# Fitting an antibody to an EthD family reductase

A phenylalanine, set in a helical stretch beside a charged loop, marks the site studied here. The target is an EthD family reductase from Alphaproteobacteria, possibly a single domain of it, and the binder is an antibody Fv. All structures and outcomes below are model predictions, not experimental measurements.

Target sequence: MIVVSVSYPNDPATRFDEAYYLQTHIPMVKQRWSGMGLQSVQVLRGLGTPDGGPAPMRITALLAWDSTEALGRAVEAHGAEIFGDIPNFTDGRPVMQVSEPAG

Starting Fv: VH: QVQLQQSGAELARPGASVKLSCKASGYTFKPPQANWVKQRTGQGLEWIGEIIPVDGDTYYNEKFKGKATLTADKSSSTAYMQLSSLTSEDSAVYFCTRMKLDIWQMGVTLDYWGQGTLVTVSA VL: QAVVTQESALTTSPGETVTLTCRSSTGAITASNLLNWVQEKPDHLFTGLIGGTSNRLPGVPARFSGSLIGDKAALTITGAQTEDEAIYFCALYLSKPGVFGGGTKLTVL

Folding the sequences together gives this model.
């Protein structure tokens, strides 16, 4: 199992349409990728820093996958549709990382 | 290295149908998708549609719905496009191409192109 | 249906810098867009140049660069060469499938 994190920086110069993201984008991700090794999707809304400052990331999605190979096949098949939808909810660039459980 | 080999030129009359092929080779595993593109003489490129053989999904430019039909044979790594009810507007060179996604760069690339198939529709 | 607009033709000279632009009818092209630049040379020889905003593909000469300028995507050739005479397309994945611009014919004299 691996986890892909997709974070959207909390940049005041960018917009983020959370309603579209949760109601349209995330359901499309699940529809296209659940049969291709996507195990789960958890979306986290940034609340802030512990000292009360603004959250560095406004939204972080955590996508658990069977393997890096499954992720690769899924992205090659449907990635253009999924990443091509990003302008419909933000003009910001996501920050992405592939991780594995370490503890 | 990836290669896309397309079928030969087609000469057809109005109202007929033609079926073009695009055979992929050089993949470590079966190709994940194929895209079809139209180029008329002196005009730009039109993206016709995409087929994703792993799940059979097809996506069409609205202009080409009813005109183009995309299929694939997974066992031979060959994608097909049938053009139906041909008119002179269908006379063009048709390309198959592969799209590579680089998520780190938010990039899409059409990195491998077939050699093109000329379709000529004449009375 | 989205329309992607490019200059129809540009003329430059060897050694000069030329910038080609790409605009979308749906709004500004931003860092969130999937886009690329493709070169077409005679006999339908297509070569990918830039993936995304600025990522030069392997084997592409360093004189080619991509950027965003205002609401547009841009392809800049710094120190143009005679072999750069070609048609340049931008493509945006705004829907399924993607959309090509009209192409810019670059003449190098």
């Amino acid at each position: 199992m691996i986890v892909v994190s997709v974070s959207y920086p909390n940049d005041p110069a960018t917009r983020f349409d959370e309603a579209y993201y949760l109601q349209t984008h995330i359901p499309m991700v699940k529809q296209r990728w659940s049969g291709m090794g996507l195990q789960s999707v958890q979306v986290l809304r940034g609340l802030g820093t512990p000292d009360g400052g603004p959250a560095p990331m406004r939204i972080t999605a955590l996508l658990a996958w069977d393997s890096t190979e499954a992720l690769g096949r899924a992205v090659e098949a449907h990635g253009a549709e999924i990443f091509g939808d990003i302008p419909n909810f933000t003009d910001g660039r996501p920050v992405m990382q592939v991780s594995e459980p370490a503890g | 290295q990836v290669q896309l080999q397309q079928s030969g030129a087609e000469l057809a009359r109005p109202g007929a149908s033609v079926k073009l092929s695009c055979k992929a080779s050089g993949y470590t595993f079966k190709p994940p998708q194929a895209n079809w593109v139209k180029q008329r003489t002196g005009q730009g490129l039109e993206w016709i549609g995409e087929i994703i053989p792993v799940d059979g999904d097809t996506y069409y430019n609205e202009k080409f719905k009813g005109k183009a039909t995309l299929t694939a044979d997974k066992s031979s790594s060959t994608a097909y496009m049938q053009l139906s009810s041909l008119t002179s507007e269908d006379s063009a060179v048709y390309f198959c191409t592969r799209m590579k996604l680089d998520i780190w760069q938010m990039g899409v690339t059409l990195d491998y192109w077939g050699q093109g198939t000329l379709v000529t529709v004449s009375a | 249906q989205a329309v992607v607009t490019q200059e129809s033709a540009l003329t430059t000279s060897p050694g000069e810098t030329v910038t080609l632009t790409c605009r979308s009818s749906t709004g500004a092209i931003t860092a969130s867009n999937l886009l690329n630049w493709v070169q077409e040379k005679p006999d339908h020889l297509f070569t990918g140049l830039i993936g995304g905003t600025s990522n030069r593909l392997p084997g592409v000469p360093a004189r080619f660069s991509g950027s965003l300028i205002g609401d547009k995507a841009a392809l800049t050739i710094t120190g143009a060469q005679t072999e750069d005479e070609a048609i340049y397309f931008c493509a945006l994945y705004l829907s399924k499938p993607g959309v090509f611009g009209g192409g810019t014919k670059l003449t190098v004299l």

HC and LC mark the binder's heavy and light chains, each numbered sequentially rather than by an antibody scheme. Unprefixed residues belong to the target. Each mutant is built on and compared with the template, the best design so far.

## Mutant 1

What do HC D55→N in CDR-H2 and LC S54→I in CDR-L2 do?

Predicted affinity is far lower, and no reliable pose emerges. In the template, HC D55 hydrogen-bonds to H78, while LC S54 has no steady partner. A neutral amide may suit that histidine less than a carboxylate does, though either replacement could be responsible.

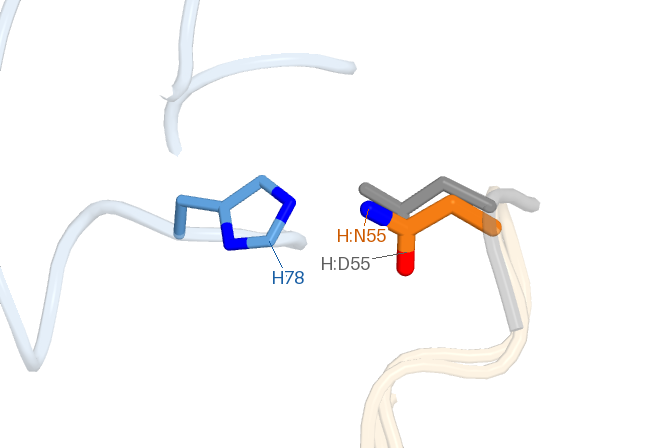
HC D55→N near H78, overlaid on the template's pose, with the old side chain gray, the new one orange and target residues blue. The close-ups each come from a single predicted structure, whose polar contacts are dashed; the text counts only contacts that most of the models share.

## Mutant 2

How does HC V54→I fare alongside HC M106→F in CDR-H3?

Predicted affinity is about the same. HC I54 touches M36, as valine did. HC F106 keeps methionine's contacts with I86, R93 and P94 and adds F83 and M96. Backbone hydrogen bonds shift too: R93 trades HC W104 for LC A31, and E76 gains HC Q33. The extra contacts bring no net benefit.

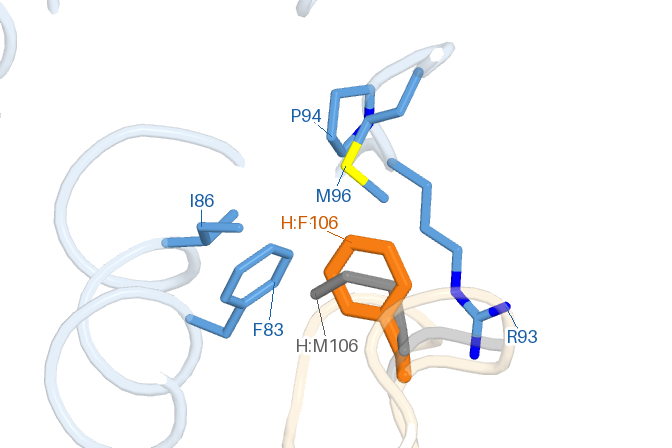
HC M106→F with F83, I86, R93, P94 and M96.

## Mutant 3

What follows from HC D55→N, LC L34→I and LC K96→Y?

A large predicted loss follows, with the binding mode uncertain. LC L34 lies against A80, F83 and G84, where isoleucine's earlier branch may fit poorly. Tyrosine removes the positive charge of LC K96 near R32, but any relief is hidden in a mutant that also alters H78's partner.

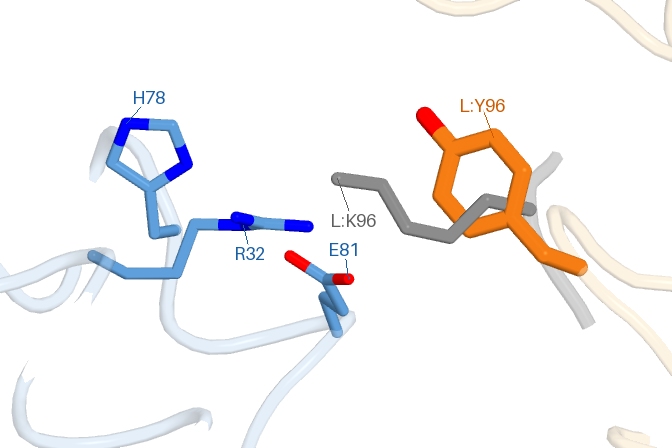
LC K96→Y overlaid on the template's pose, near R32, H78 and E81.

## Mutant 4

What if HC M106→F comes with HC Y59→W in CDR-H2?

Predicted affinity hardly moves. HC W59 exchanges tyrosine's hydrogen bond to R32 for packing against R32 and E81. HC F106 again adds F83 and M96, while R93 loses its bond to HC W104 and gains LC A31 and LC T53. These trades may roughly cancel.

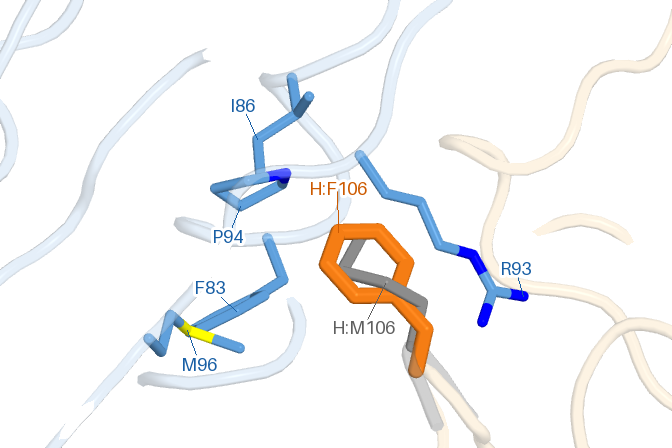
HC M106→F among F83, I86, R93, P94 and M96.

## Mutant 5

How do HC F29→M in CDR-H1 and HC W104→P in CDR-H3 compare with the template?

Predicted affinity is much lower, with no dependable pose. HC W104 rests on M96 and bonds to R93 through its backbone. Proline removes the aromatic ring and the backbone NH, and constrains the loop. HC F29 makes no steady target contact but may support its own loop.

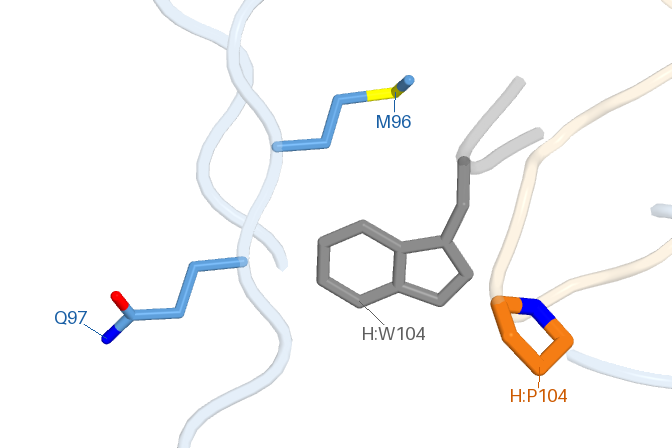
HC W104→P overlaid on the template's pose, beside M96 and Q97.

## Mutant 6

What comes of HC D57→E, HC L101→H and HC I103→A?

The predicted loss is large and the pose unresolved. HC L101 covers V75, G79 and A80, and HC I103 meets F83. Polar histidine and tiny alanine plausibly serve this nonpolar surface poorly. Glutamate also lengthens the side chain lying against H78.

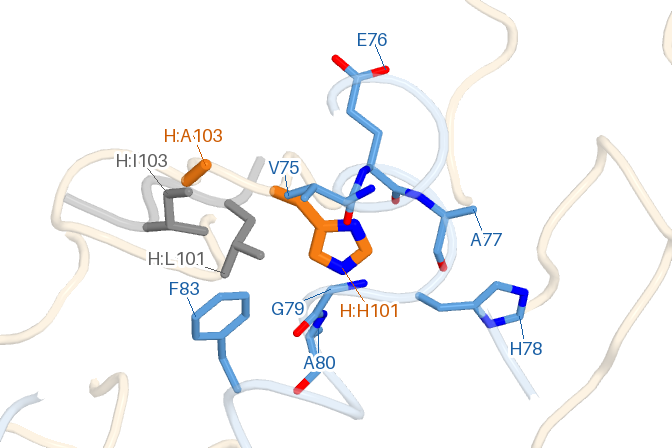
HC L101→H and HC I103→A overlaid on the template's pose, near V75, G79, A80 and F83.

## Mutant 7

What is the effect of HC Q33→L in CDR-H1 with LC K96→N in CDR-L3?

Predicted affinity falls steeply, leaving no trustworthy pose. HC Q33 only grazes E76, but leucine cannot make the backbone hydrogen bond seen in mutant 2. Asparagine removes the charge near R32 and may forfeit lysine's packing on E81. Neither effect is isolated.

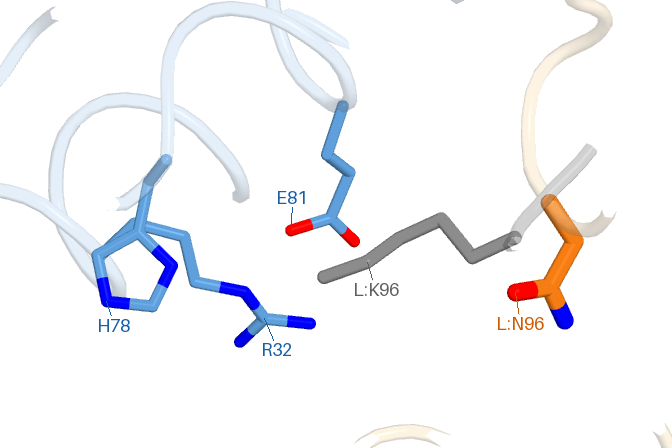
LC K96→N overlaid on the template's pose, near R32, H78 and E81.

## Mutant 8

How does CDR-H2 respond to HC E50→S, HC V54→I and HC D57→N?

There is no appreciable predicted change. HC S50, like the glutamate, has no steady partner, HC I54 still meets M36, and HC N57 still lies against H78. Neither acid's charge seems essential in this template.

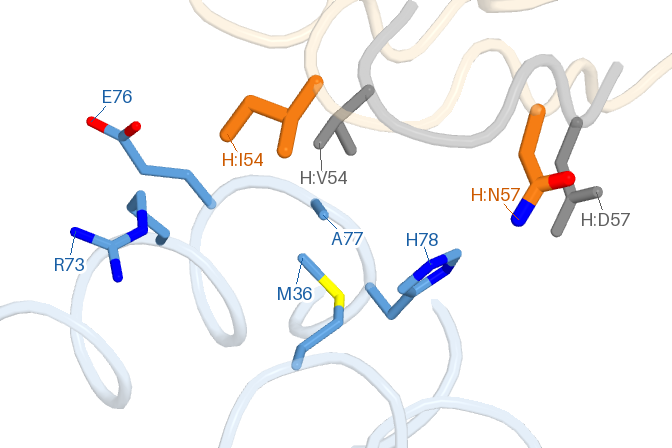
HC V54→I and HC D57→N near M36, A77 and H78.

## Mutant 9

What happens with HC Q33→L and LC N33→L, one in each chain's first CDR?

Predicted affinity is far lower, and the binder cannot be placed reliably. LC N33 touches P87, which leucine might seem to suit, so packing alone does not explain the result. Both replacements remove hydrogen-bonding groups, and HC Q33→L is shared with mutant 7.

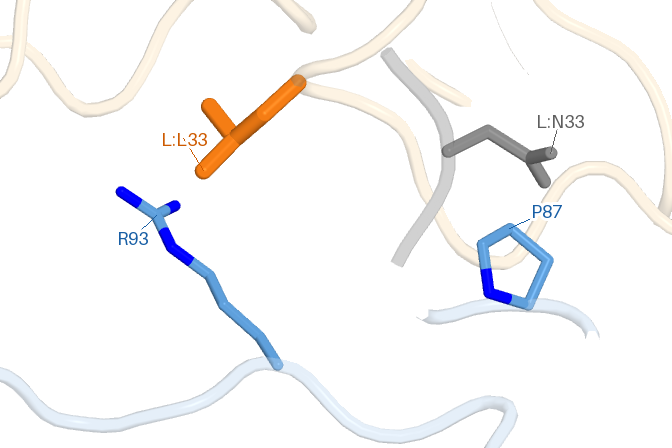
LC N33→L overlaid on the template's pose, near P87 and R93.

## Mutant 10

Where do HC D55→T, HC I103→N and LC L34→G lead?

They lead to a heavy predicted loss and an uncertain pose. Both chains give up hydrophobic side chains that meet F83, one for a polar amide and the other for no side chain at all. Threonine also removes the carboxylate facing H78.

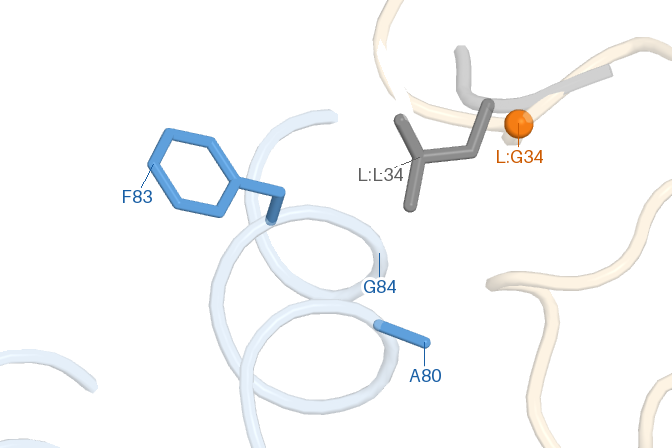
LC L34→G overlaid on the template's pose, beside A80, F83 and G84.

## Mutant 11

How does CDR-L1 take LC S32→V and LC N33→F?

Predicted affinity drops sharply, without a settled pose. LC S32 hydrogen-bonds to the backbone of T90 and touches D91, and valine lacks its hydroxyl. Phenylalanine may also be too bulky or nonpolar beside P87.

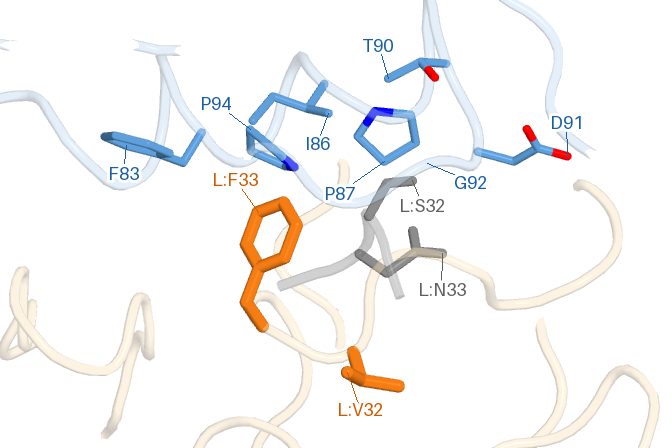
LC S32→V and LC N33→F overlaid on the template's pose, near P87, T90 and D91.

## Mutant 12

What do the conservative replacements HC D55→E, HC Y59→F and HC I103→V yield?

They yield a large predicted loss, with no credible pose. Glutamate keeps the charge but may overshoot H78, phenylalanine lacks the hydroxyl that bonds to R32, and valine offers F83 less surface. Mutant 4 manages without that hydroxyl, so its removal may not be the main cause.

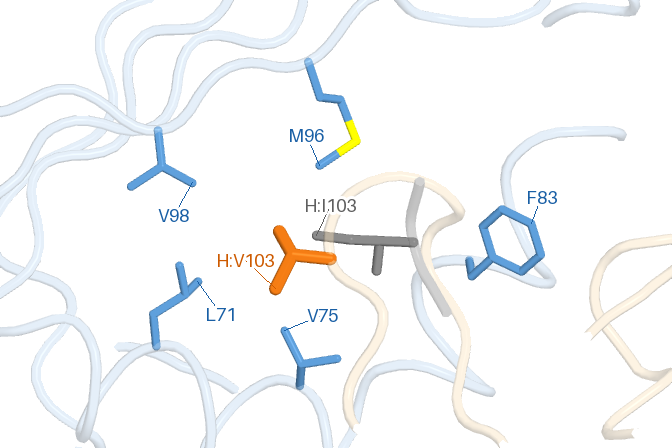
HC I103→V with L71, V75, F83, M96 and V98.

## Mutant 13

What results from HC V54→I, LC T53→I and LC K96→G?

Predicted affinity is higher, and this mutant becomes the template. HC I54 keeps its M36 contact, and LC I53, like threonine, has no steady partner. LC G96 gives up E81 but removes the like charge near R32, a plausible benefit. Tyrosine and asparagine removed that charge too, so glycine's size or flexibility may matter, or their companion replacements may have masked the benefit.

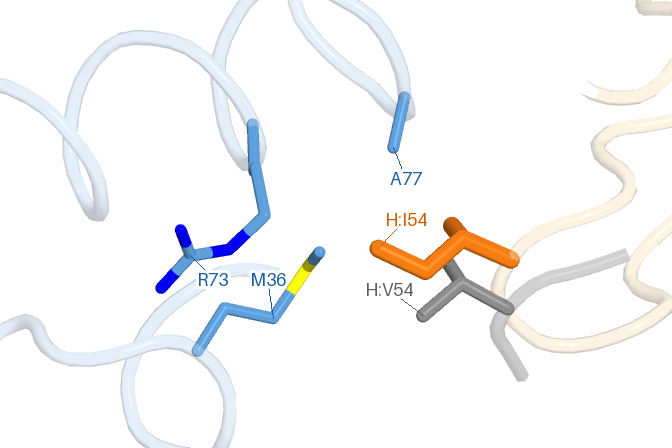
HC V54→I with M36, R73 and A77.

## Mutant 14

What does HC M106→F do when paired with LC N33→H?

The predicted gain is large, and both replacements carry forward. HC F106 adds P94 to methionine's contacts in this template, F83, I86 and R93. LC H33 rests against P87, which asparagine was only brushing, and offers a ring that stays polar, unlike leucine or phenylalanine.

CDR-H3 also resettles, gaining E76 and L71 but losing the HC M99 contact with A80 and the HC W104 bond to R93. Since HC F106 brought no predicted gain in mutants 2 and 4, the histidine or the new template probably matters.

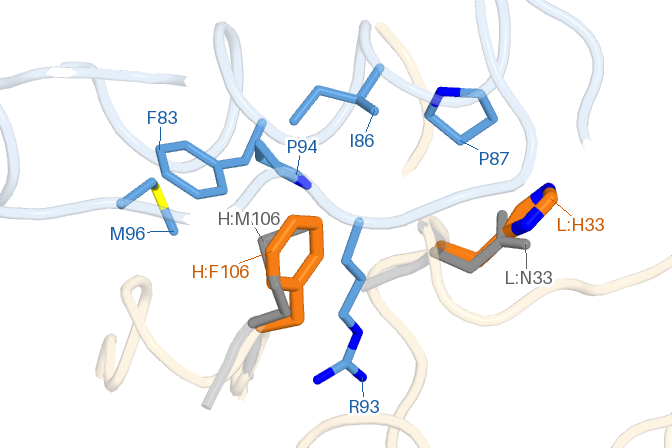
HC M106→F and LC N33→H with F83, I86, P87, R93, P94 and M96.

## Mutant 15

How does CDR-H3 fare with HC L101→R, HC I103→F and HC W104→Y?

Predicted affinity is much lower. HC R101 bonds to the E76 backbone, and HC F103 spreads onto V4, L71, M96 and V98. However, HC Y104 touches only V98, abandoning tryptophan's contacts with L71, V75, F83 and M96. HC Q33 loses its bond to E76, and LC A31 its bond to R93. The new contacts appear to displace better ones.

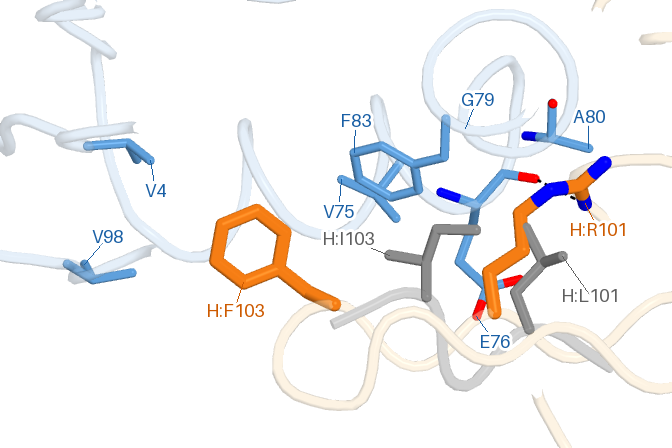
HC I103→F and HC L101→R with V4, V75, E76, F83 and V98.

## Mutant 16

What about HC I103→V, HC F106→Y and LC Y93→L?

A steep predicted loss results, with the pose in doubt. Valine trims the side chain covering V75, G79 and F83, tyrosine brings a hydroxyl toward a largely nonpolar patch, and leucine removes the ring against A80. Any of these could weaken packing.

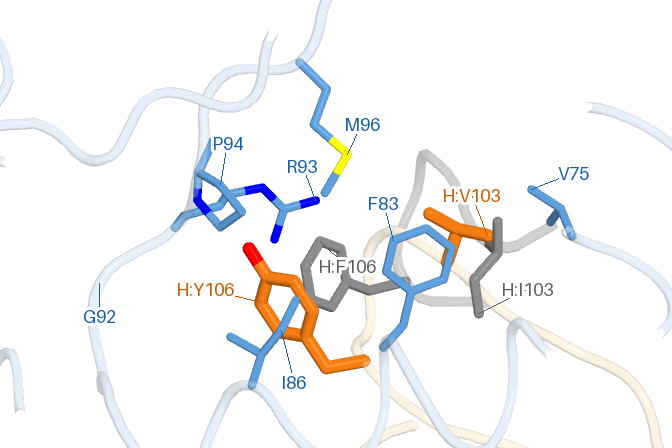
HC F106→Y and HC I103→V with V75, F83, I86, R93 and P94.

## Mutant 17

What is the outcome of HC P31→I in CDR-H1 and LC T30→V in CDR-L1?

This is a predicted gain, and the mutant becomes the template. HC I31, like proline, has no steady target contact, and LC V30 touches D91 as threonine did. Nearby, LC A31 and LC S32 gain backbone-to-backbone hydrogen bonds with D91, although some packing on A80, D91 and R93 disappears. Better seating of CDR-L1 may explain the result, but neither replacement is tested alone.

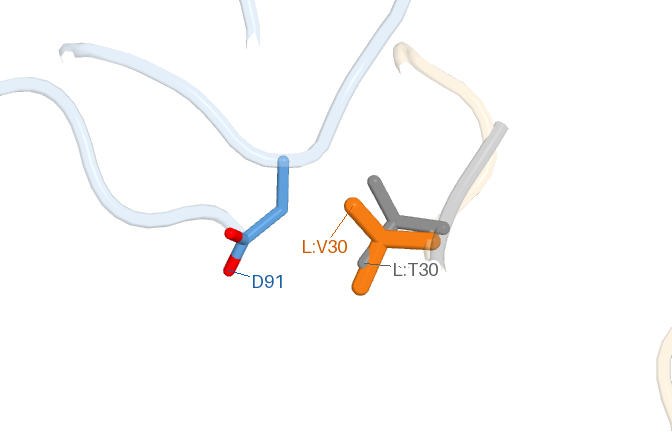
LC T30→V beside D91.

## Mutant 18

What do HC D55→N, HC M99→A and LC G96→N bring?

Predicted affinity is far lower, with no reliable pose. HC M99 only skims A80 and LC G96 has no steady partner, though both could shape their loops. Changing H78's partner is a leading suspect: every HC D55 replacement accompanies a large predicted loss, albeit never alone.

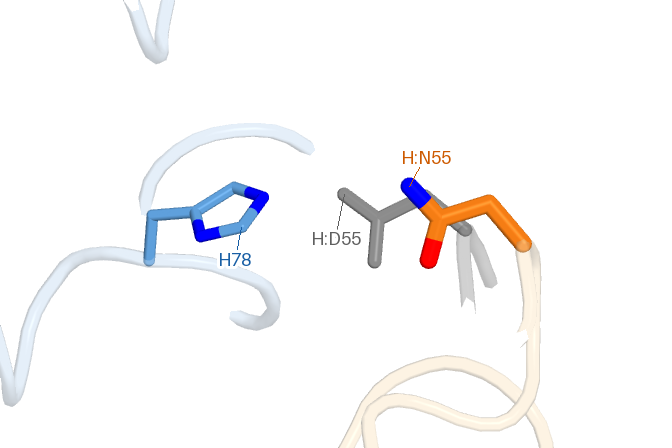
HC D55→N overlaid on the template's pose, beside H78.

## What the target wants

Mutant 17 is the best design overall, with a confidently modelled interface and far higher predicted affinity than the start. It carries HC P31→I, HC V54→I, HC M106→F, LC T30→V, LC N33→H, LC T53→I and LC K96→G.

Final Fv: VH: QVQLQQSGAELARPGASVKLSCKASGYTFKIPQANWVKQRTGQGLEWIGEIIPIDGDTYYNEKFKGKATLTADKSSSTAYMQLSSLTSEDSAVYFCTRMKLDIWQFGVTLDYWGQGTLVTVSA VL: QAVVTQESALTTSPGETVTLTCRSSTGAIVASHLLNWVQEKPDHLFTGLIGGISNRLPGVPARFSGSLIGDKAALTITGAQTEDEAIYFCALYLSGPGVFGGGTKLTVL

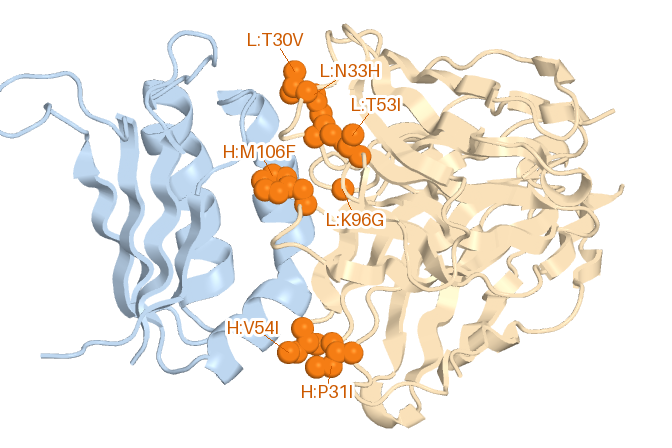
The whole final complex, with the target pale blue, the binder pale orange and side chains that differ from the start as orange spheres.

The predictions favor hydrophobic side chains around F83, supplied by HC I103, HC W104, HC F106 and LC L34, with HC L101 nearby. Around H78 and R32 they favor polar partners: HC D55 bonds to H78, HC Y59 bonds to both, and HC D57 now forms a salt bridge with R32, although the last two positions tolerate some change. HC Q33 supplies hydrogen bonds to the backbone of E76 and A77.

On the light chain, the predictions favor a polar ring, LC H33, against P87, and LC A31 and LC S32 bonding to the loop from T90 to R93. Small, uncharged LC G96 is preferred to lysine near R32.

They disfavor replacing HC D55, shrinking or enlarging HC I103, removing the HC W104 indole, and making HC Q33, LC S32 or LC N33 purely hydrophobic. Because every mutant combines replacements, these preferences remain inferences.